Side-chain changes in a nanobody modelled against a DUF2007 domain-containing protein

The surface covered by the binder combined strands, neighbouring loops and part of a helix, with hydrophobic side chains lying among charged ones. It belonged to a DUF2007 domain-containing protein from Pseudomonadota, and the sequence used may represent a single domain. The binder was a 120-residue nanobody (VHH). Every structure and every effect on binding was a computational prediction, and none was measured.

Target sequence: MKKLYSSDDHVELQLLKSKLAEEGIICFLKNEAPPAAGEIPPVMAQPELWVIEDQDYAKAMTILQSEMKRLREPRTAWRCPQCGERLEGQFDVCWKCGHSRT

Starting nanobody: QVQLQESGGGLVQPGGSLRLSCAASGSFDRILFEGWYRQAPGKQREQVATITIRGTLDYADSVKGRFTISRDNAKNTVYLQMNSLKPEDTAVYYCNAMFQITMFGDLESWGQGTQVTVSS

Computed backbone of the complex, before any changes:
């Protein structure tokens, strides 16, 4: 098992986990430090995204980096190249003709 | 809402054998990995053996060739066969598993531990 990424952004982690699952990569979220006898850390450990199989690490890291770049792109308005409709940055699909931004 | 129950610990002589069992129960979709950890008095907990949902095995160097982890998926039970036991194997042995409960959640759980004592 290998750690891919740590973040306090649980929504980001769930999106990344879902994307990896779509690509057939088994992963899990670990949100505690390694277990220690009898005590919870005073501060919750930062959540961690892990792959189960070491052989999936390189592919998983590539997918994660690409997805993080996409998630962190500035949310700029765009114009549908198919029908010309202007759309706000949070929309990935044209409401008028169904054309996907990507 | 998930439970791990260890059994099979005890007192044995050096060179003896024990088989630990860990039964998983409760509400979950699947188990992503399972394993055994141990903690001796005054020491940190250490990994002994793990098995993934794909069947990938990993052992601590100190137990390779002596311990074998196996799983019965029909019973949701993992076993640790401990052969050629040494006094340094004396510890509380904990079962560990990562449960997938929902599409949105994963839960790591620990058993309460079972004592293994290797003494002449």
């Amino acid at each position: 098992m290998k750690k891919l990424y740590s973040s306090d952004d649980h929504v980001e982690l769930q999106l990344l986990k879902s994307k990896l699952a779509e690509e057939g990569i088994i992963c899990f979220l670990k949100n505690e430090a390694p277990p220690a006898a009898g005590e919870i850390p005073p501060v919750m450990a930062q959540p961690e995204l892990w792959v189960i199989e070491d052989q999936d690490y390189a592919k998983a890291m590539t997918i994660l980096q690409s997805e993080m770049k996409r998630l962190r792109e500035p949310r700029t308005a765009w114009r549908c190249p198919q029908c010309g409709e202007r759309l706000e940055g949070q929309f990935d699909v044209c409401w008028k003709c169904g054309h996907s931004r990507t | 809402q998930v439970q791990l129950q260890e059994s099979g610990g005890g007192l044995v002589q050096p060179g003896g054998s024990l088989r630990l069992s860990c039964a998983a129960s409760g509400s979950f979709d699947r188990i992503l990995f399972e394993g055994w950890y141990r903690q001796a008095p005054g020491k940190q907990r250490e990994q002994v053996a793990t098995i993934t949902i794909r069947g990938t095995l990993d052992y601590a160097d100190s137990v390779k060739g002596r311990f074998t982890i196996s799983r019965d998926n029909a019973k949701n039970t993992v076993y640790l066969q401990m052969n050629s036991l040494k006094p340094e194997d004396t510890a509380v042995y904990y079962c560990n598993a990562m449960f997938q409960i929902t599409m949105f959640g994963d839960l790591e759980s620990w058993g309460q531990g079972t004592q293994v004592t290797v003494s002449s």

Residues were numbered sequentially along each chain, without an antibody numbering scheme. In the starting model, binder F33 in CDR1 rested against target M1, F28 and I52. In CDR2, binder T52, R54 and T56 gathered around target E53. In CDR3, binder M98 and D106 met target F28, and D106 also bonded to target K17 and L29.

The first change was T52Y in CDR2, where the threonine lay against target I52 and E53 and formed a hydrogen bond to E53. This variant showed a predicted loss in affinity relative to the starting design, which was retained. The complex could not be modelled reliably, so the tyrosine's contacts were unknown. Its ring may have been too large for a site occupied by a short hydroxyl side chain.

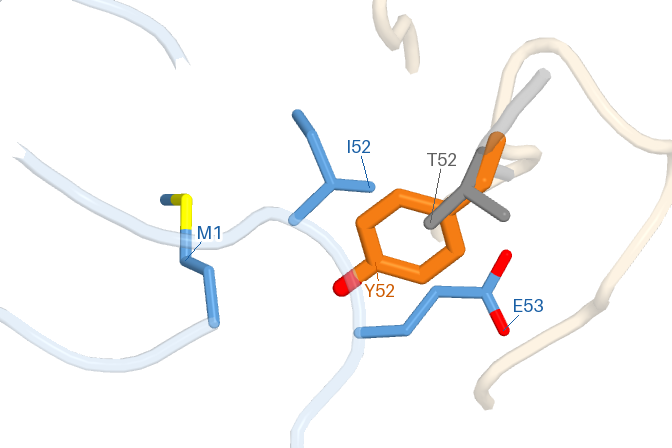
T52Y beside target M1, I52 and E53, with the old side chain in gray, the new one in orange and target residues in blue. Dashes in these pictures mark polar contacts in a single prediction; a bond that most other predictions lack is treated as absent in the text.

The change R54V replaced a CDR2 arginine that touched target I26 and E53. With R54V, computed binding came out about equal to that of the starting design, and the change was not adopted. Valine kept the contact with E53 but did not reach I26, suggesting that the arginine's length and charge added little.

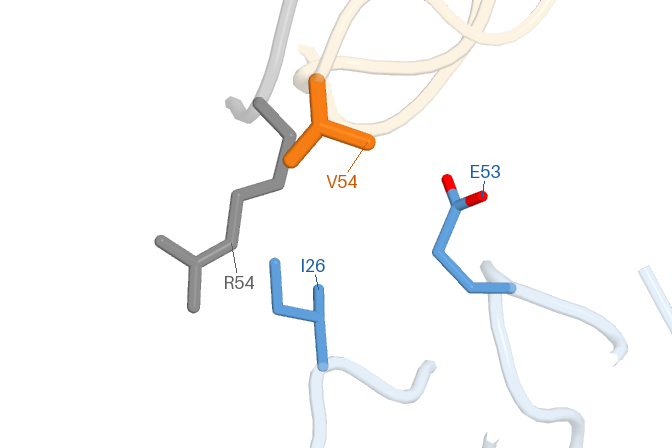
R54V with target I26 and E53.

In CDR3, F104Y added a hydroxyl to a phenylalanine that had no persistent contact with the target. Introducing it was predicted to leave binding intact. The tyrosine found no lasting partner either, which probably explained the neutral result, and F104 stayed.

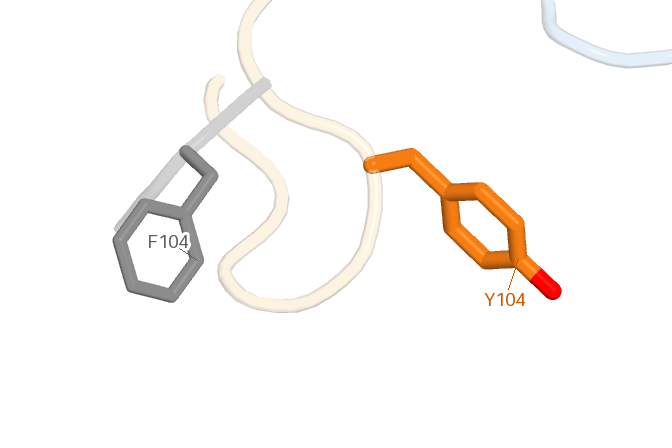
F104Y, with the old binder laid onto the new pose and no target residue near enough to draw.

The adjacent change, G105Y, replaced a CDR3 glycine that also lacked a stable target contact. The variant gave a predicted gain in affinity and became the best design so far. The tyrosine lay along target loop residues E32, P34 and P35. Nearby, the backbone of binder M103 gained a hydrogen bond to target K17, and binder F104 met target Q14. The benefit could have come from the ring covering the prolines, or from a less flexible CDR3 once the glycine was gone.

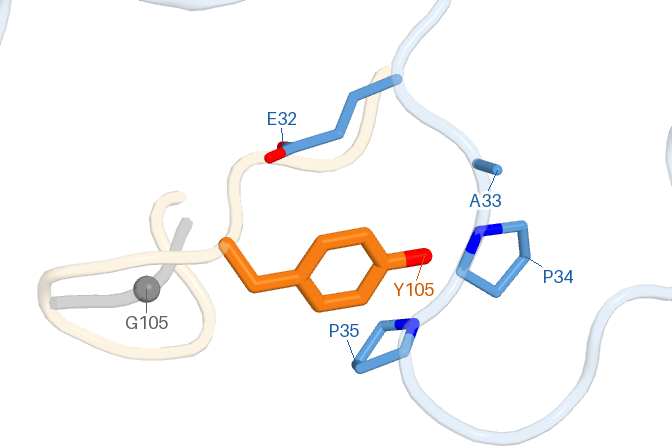
G105Y with target E32, A33, P34 and P35.

With Y105 carried forward, the next variant combined T56L in CDR2 and D106E in CDR3. Binder T56 had been hydrogen-bonded to target E53. Binder D106 had formed a salt bridge with target K17, touched F28, and made hydrogen bonds to the L29 backbone and, through its own backbone, to E32. With both changes, modelled binding came out far weaker than for the best design so far, and the pair was discarded.

Binder L56 touched target E53 without a hydrogen bond, while binder E106 kept the aspartate's interactions except the bond to target E32. Binder R54 gained a salt bridge with target E53, but binder M103 and Y105 lost their links to target K17 and E32, respectively. The missing hydroxyl, a CDR3 displaced by the longer acid, or both could have been responsible.

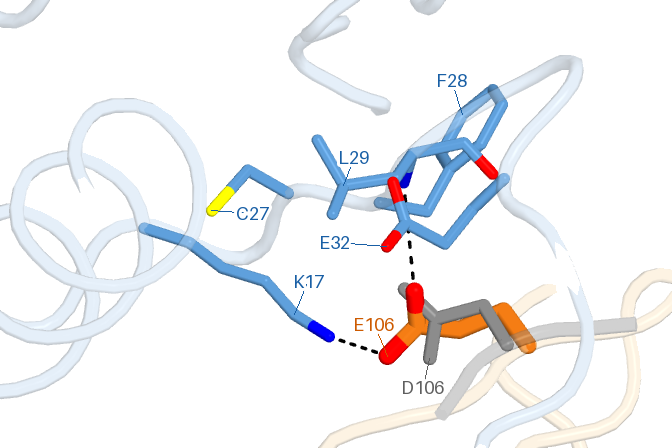
D106E with target K17, C27, F28, L29 and E32.

The change Y105L exchanged the CDR3 ring lying on target E32, P34 and P35 for a branched aliphatic group. Introducing it left predicted binding about the same, and Y105 was kept. Leucine gave up the loop contacts and only grazed target K17, while binder F104 parted from target Q14. The ring's contacts therefore seemed dispensable, and the earlier gain may have owed more to replacing glycine.

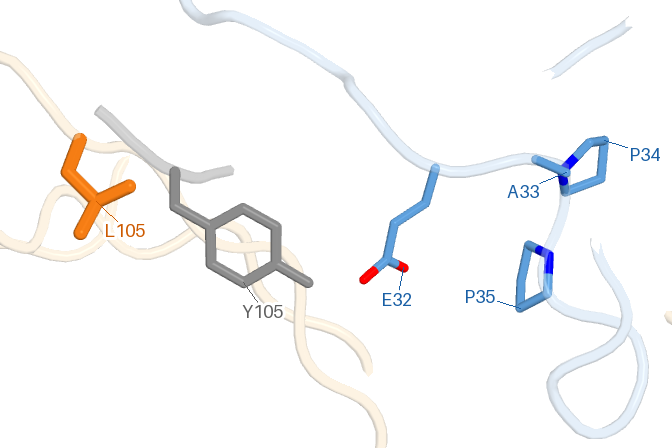
Y105L with target E32, A33, P34 and P35.

In CDR2, T56R put a positive charge in place of the threonine hydrogen-bonded to target E53. The variant showed a computed loss in affinity and was set aside. Arginine lay against E53 and formed a salt bridge with it, and the contact between binder F104 and target Q14 disappeared. A short hydrogen-bonding group apparently suited this position better, perhaps because ordering and desolvating a long charged chain cost more than the ion pair returned.

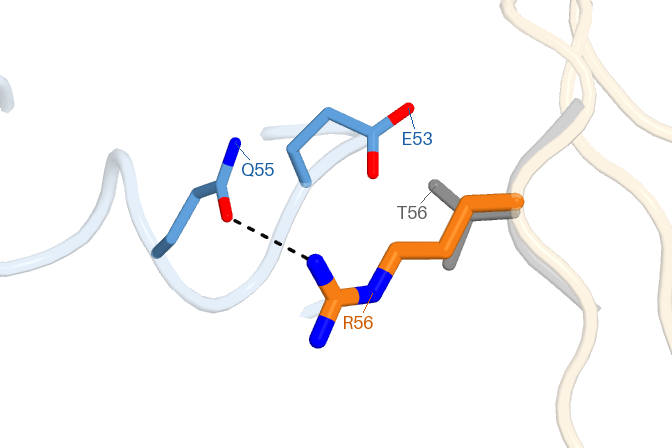
T56R with target E53 and Q55.

The change R54G removed a CDR2 side chain that, in the best design so far, touched target I26 and E53 and donated a hydrogen bond to the G24 backbone. With R54G, predicted binding came out about equal, and the change was not kept. Glycine made only marginal contact with E53, and binder F33 and F104 drew away from target I52 and Q14, respectively. As with valine, the result implied that little depended on the arginine.

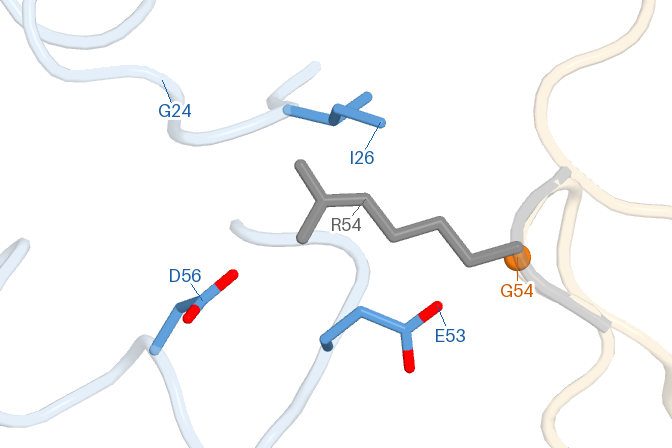
R54G with target G24, I26, E53 and D56.

The following variant paired R54V in CDR2 with M98W in CDR3. The arginine had contacted target G24, I26 and E53, and the methionine only target F28. Introducing the pair was predicted to raise binding, and both changes joined Y105 in the best design so far. Binder V54 touched target E53, while W98 spread across target M1, F28, W50 and I52. In CDR1, binder L32 now met target I26, F28 and I52 as binder F33 left the latter two. Binder Y105 lost contact with target E32. Because R54V alone had been neutral in the starting design, the likelier source of the gain was the broad indole covering a hydrophobic patch, although this variant did not separate the changes.

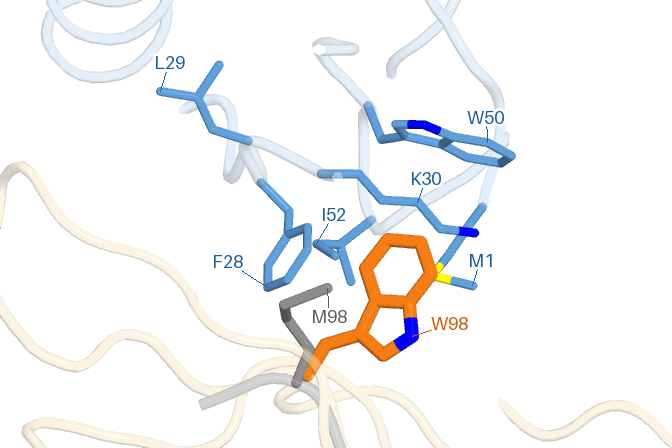
M98W with target M1, F28, L29, K30, W50 and I52.

The change W98R then replaced the CDR3 indole resting on target M1, F28, W50 and I52. This variant showed a large predicted loss in affinity, so W98 remained. No dependable binding geometry emerged. A plausible reason was the cost of burying a charged group against a largely nonpolar patch.

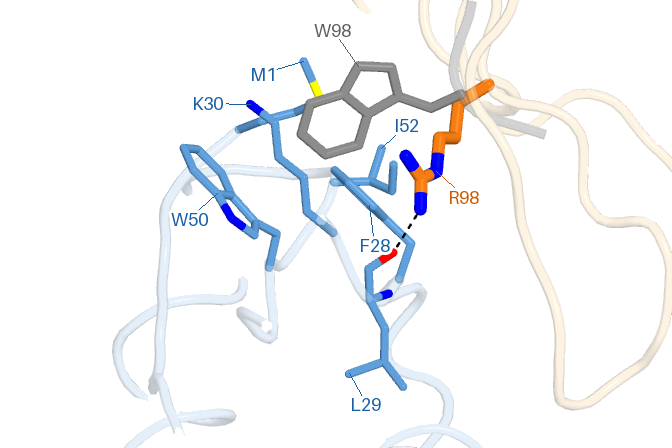
W98R with target M1, F28, L29, K30, W50 and I52.

In CDR1, L32V shortened the side chain that had settled against target I26, F28 and I52. With L32V, computed binding came out stronger than for the best design so far, and the change was carried forward. Valine touched the same residues. Binder Q100 gained a hydrogen bond to the backbone of target C27, and binder Y105 regained target E32, although binder D106 now sat close to that like-charged residue. The smaller side chain may have let CDR3 seat more closely while preserving the hydrophobic contact.

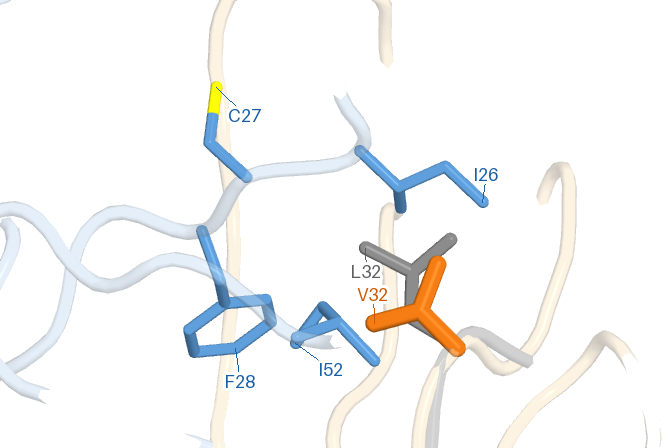
L32V with target I26, C27, F28 and I52.

The change E34D shortened a CDR1 acid that made no sustained contact with the target. Introducing it had essentially no effect on modelled binding, and E34 was retained. Aspartate also stayed clear of the target, consistent with a conservative change outside the interface.

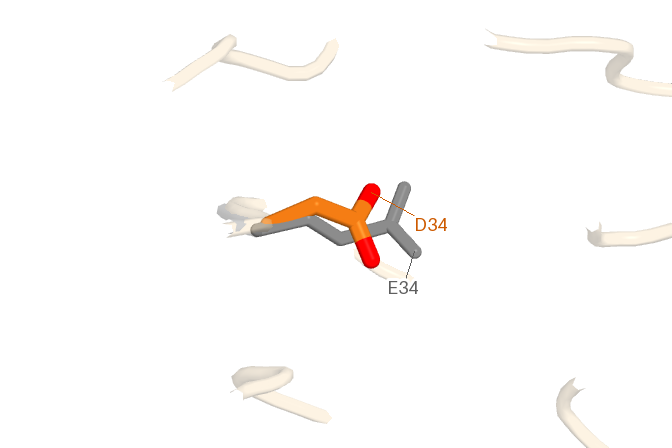
E34D, with no target residue near enough to draw.

In CDR3, F99L altered a residue that only brushed target F28. The variant showed no appreciable change in predicted affinity and was not adopted. Leucine made the same glancing contact, so the ring probably contributed little to the interface.

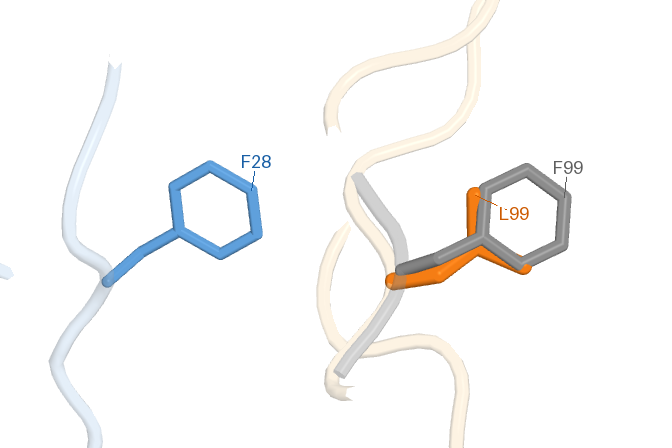
F99L with target F28.

Another variant combined R30N in CDR1 with I53F in CDR2, where both original residues made only faint contact with target I26. With these changes, predicted binding came out far weaker than for the best design so far, and neither was kept. The binder could not be placed with confidence. The earlier contacts did not explain so large an effect, and it could not be assigned to either change.

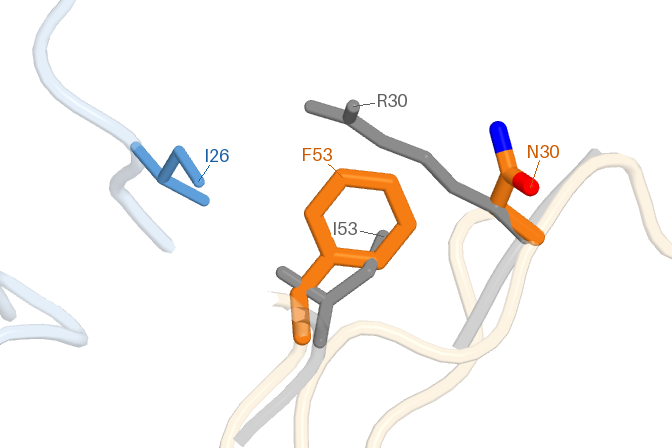
R30N and I53F near target I26, with the variant laid onto the earlier design's pose.

The changes F33R in CDR1 and F104K in CDR3 together replaced aromatic rings with positive charges. Binder F33 had rested on target M1, and the F104 backbone had been hydrogen-bonded to target Q14. Introducing the pair was predicted to lower binding, and both phenylalanines stayed. Binder R33 still touched M1, but K104 lacked the hydrogen bond and only skimmed target Q14 and E32. Binder Q100 gained a contact with target F28. Either the lost bond or a charge beside the hydrophobic patch might have accounted for the decline.

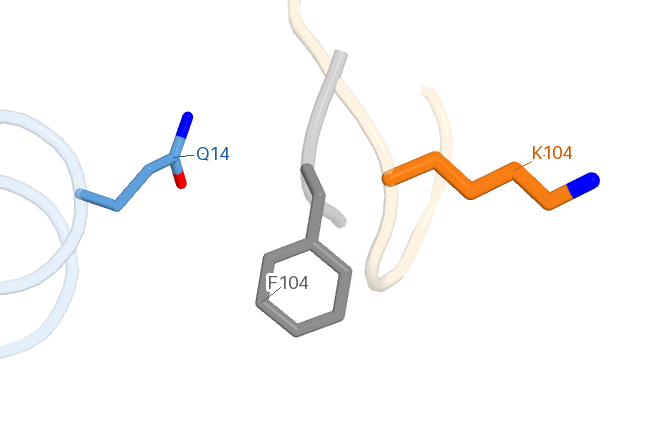
F104K with target Q14.

The change W98M restored the original CDR3 methionine in place of a tryptophan that by now touched target M1, F28, K30, W50 and I52. The variant showed a computed loss in affinity and was rejected. Methionine reached only F28, and the binder shifted on the target. Binder F33 returned to target F28, while binder Y105 left target E32, P34 and P35. This isolated reversal supported a contribution from W98 itself, probably through covering the patch and steadying the binder's orientation.

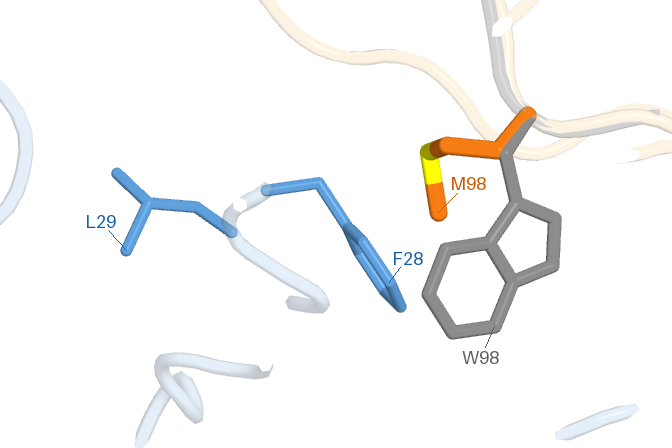
W98M with target F28 and L29, with the old binder laid onto the new pose.

The best design overall carried L32V, R54V, M98W and G105Y. Its predicted binding was far stronger than that of the starting nanobody, and its interface was modelled with moderate confidence.

Final nanobody: QVQLQESGGGLVQPGGSLRLSCAASGSFDRIVFEGWYRQAPGKQREQVATITIVGTLDYADSVKGRFTISRDNAKNTVYLQMNSLKPEDTAVYYCNAWFQITMFYDLESWGQGTQVTVSS

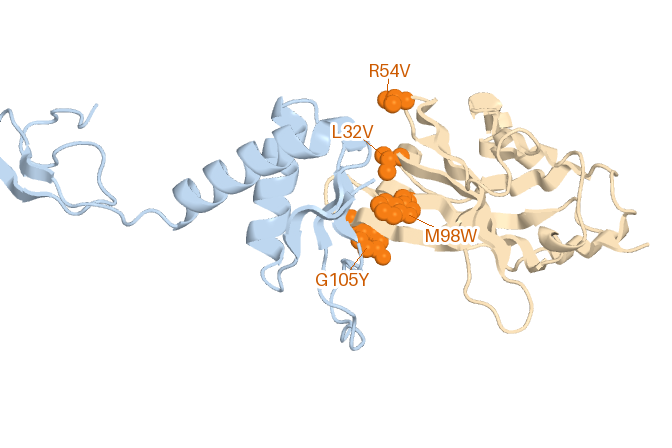
The whole final complex, with the target in pale blue, the binder in pale orange and side chains that differ from the start as orange spheres.

Taken together, the predictions favored a binder that covered the hydrophobic surface around target F28 and I52, with a large aromatic side chain at binder position 98 and a compact aliphatic one at 32. At binder position 105 they favored tyrosine over glycine, with leucine serving about as well. Around this core, they favored keeping the short hydroxyl side chains of binder T52 and T56 for hydrogen bonds to target E53. The preferred model also joined binder D106 to target K17 and L29, binder Q100 to the target C27 backbone, and binder E108 to target K30, although none of these binder residues was changed alone. Binder position 54 tolerated much smaller residues, and 34, 99 and 104 accepted conservative changes. The predictions disfavored arginine or methionine at binder position 98, tyrosine at 52 and arginine at 56, along with the pairs T56L with D106E, R30N with I53F, and F33R with F104K.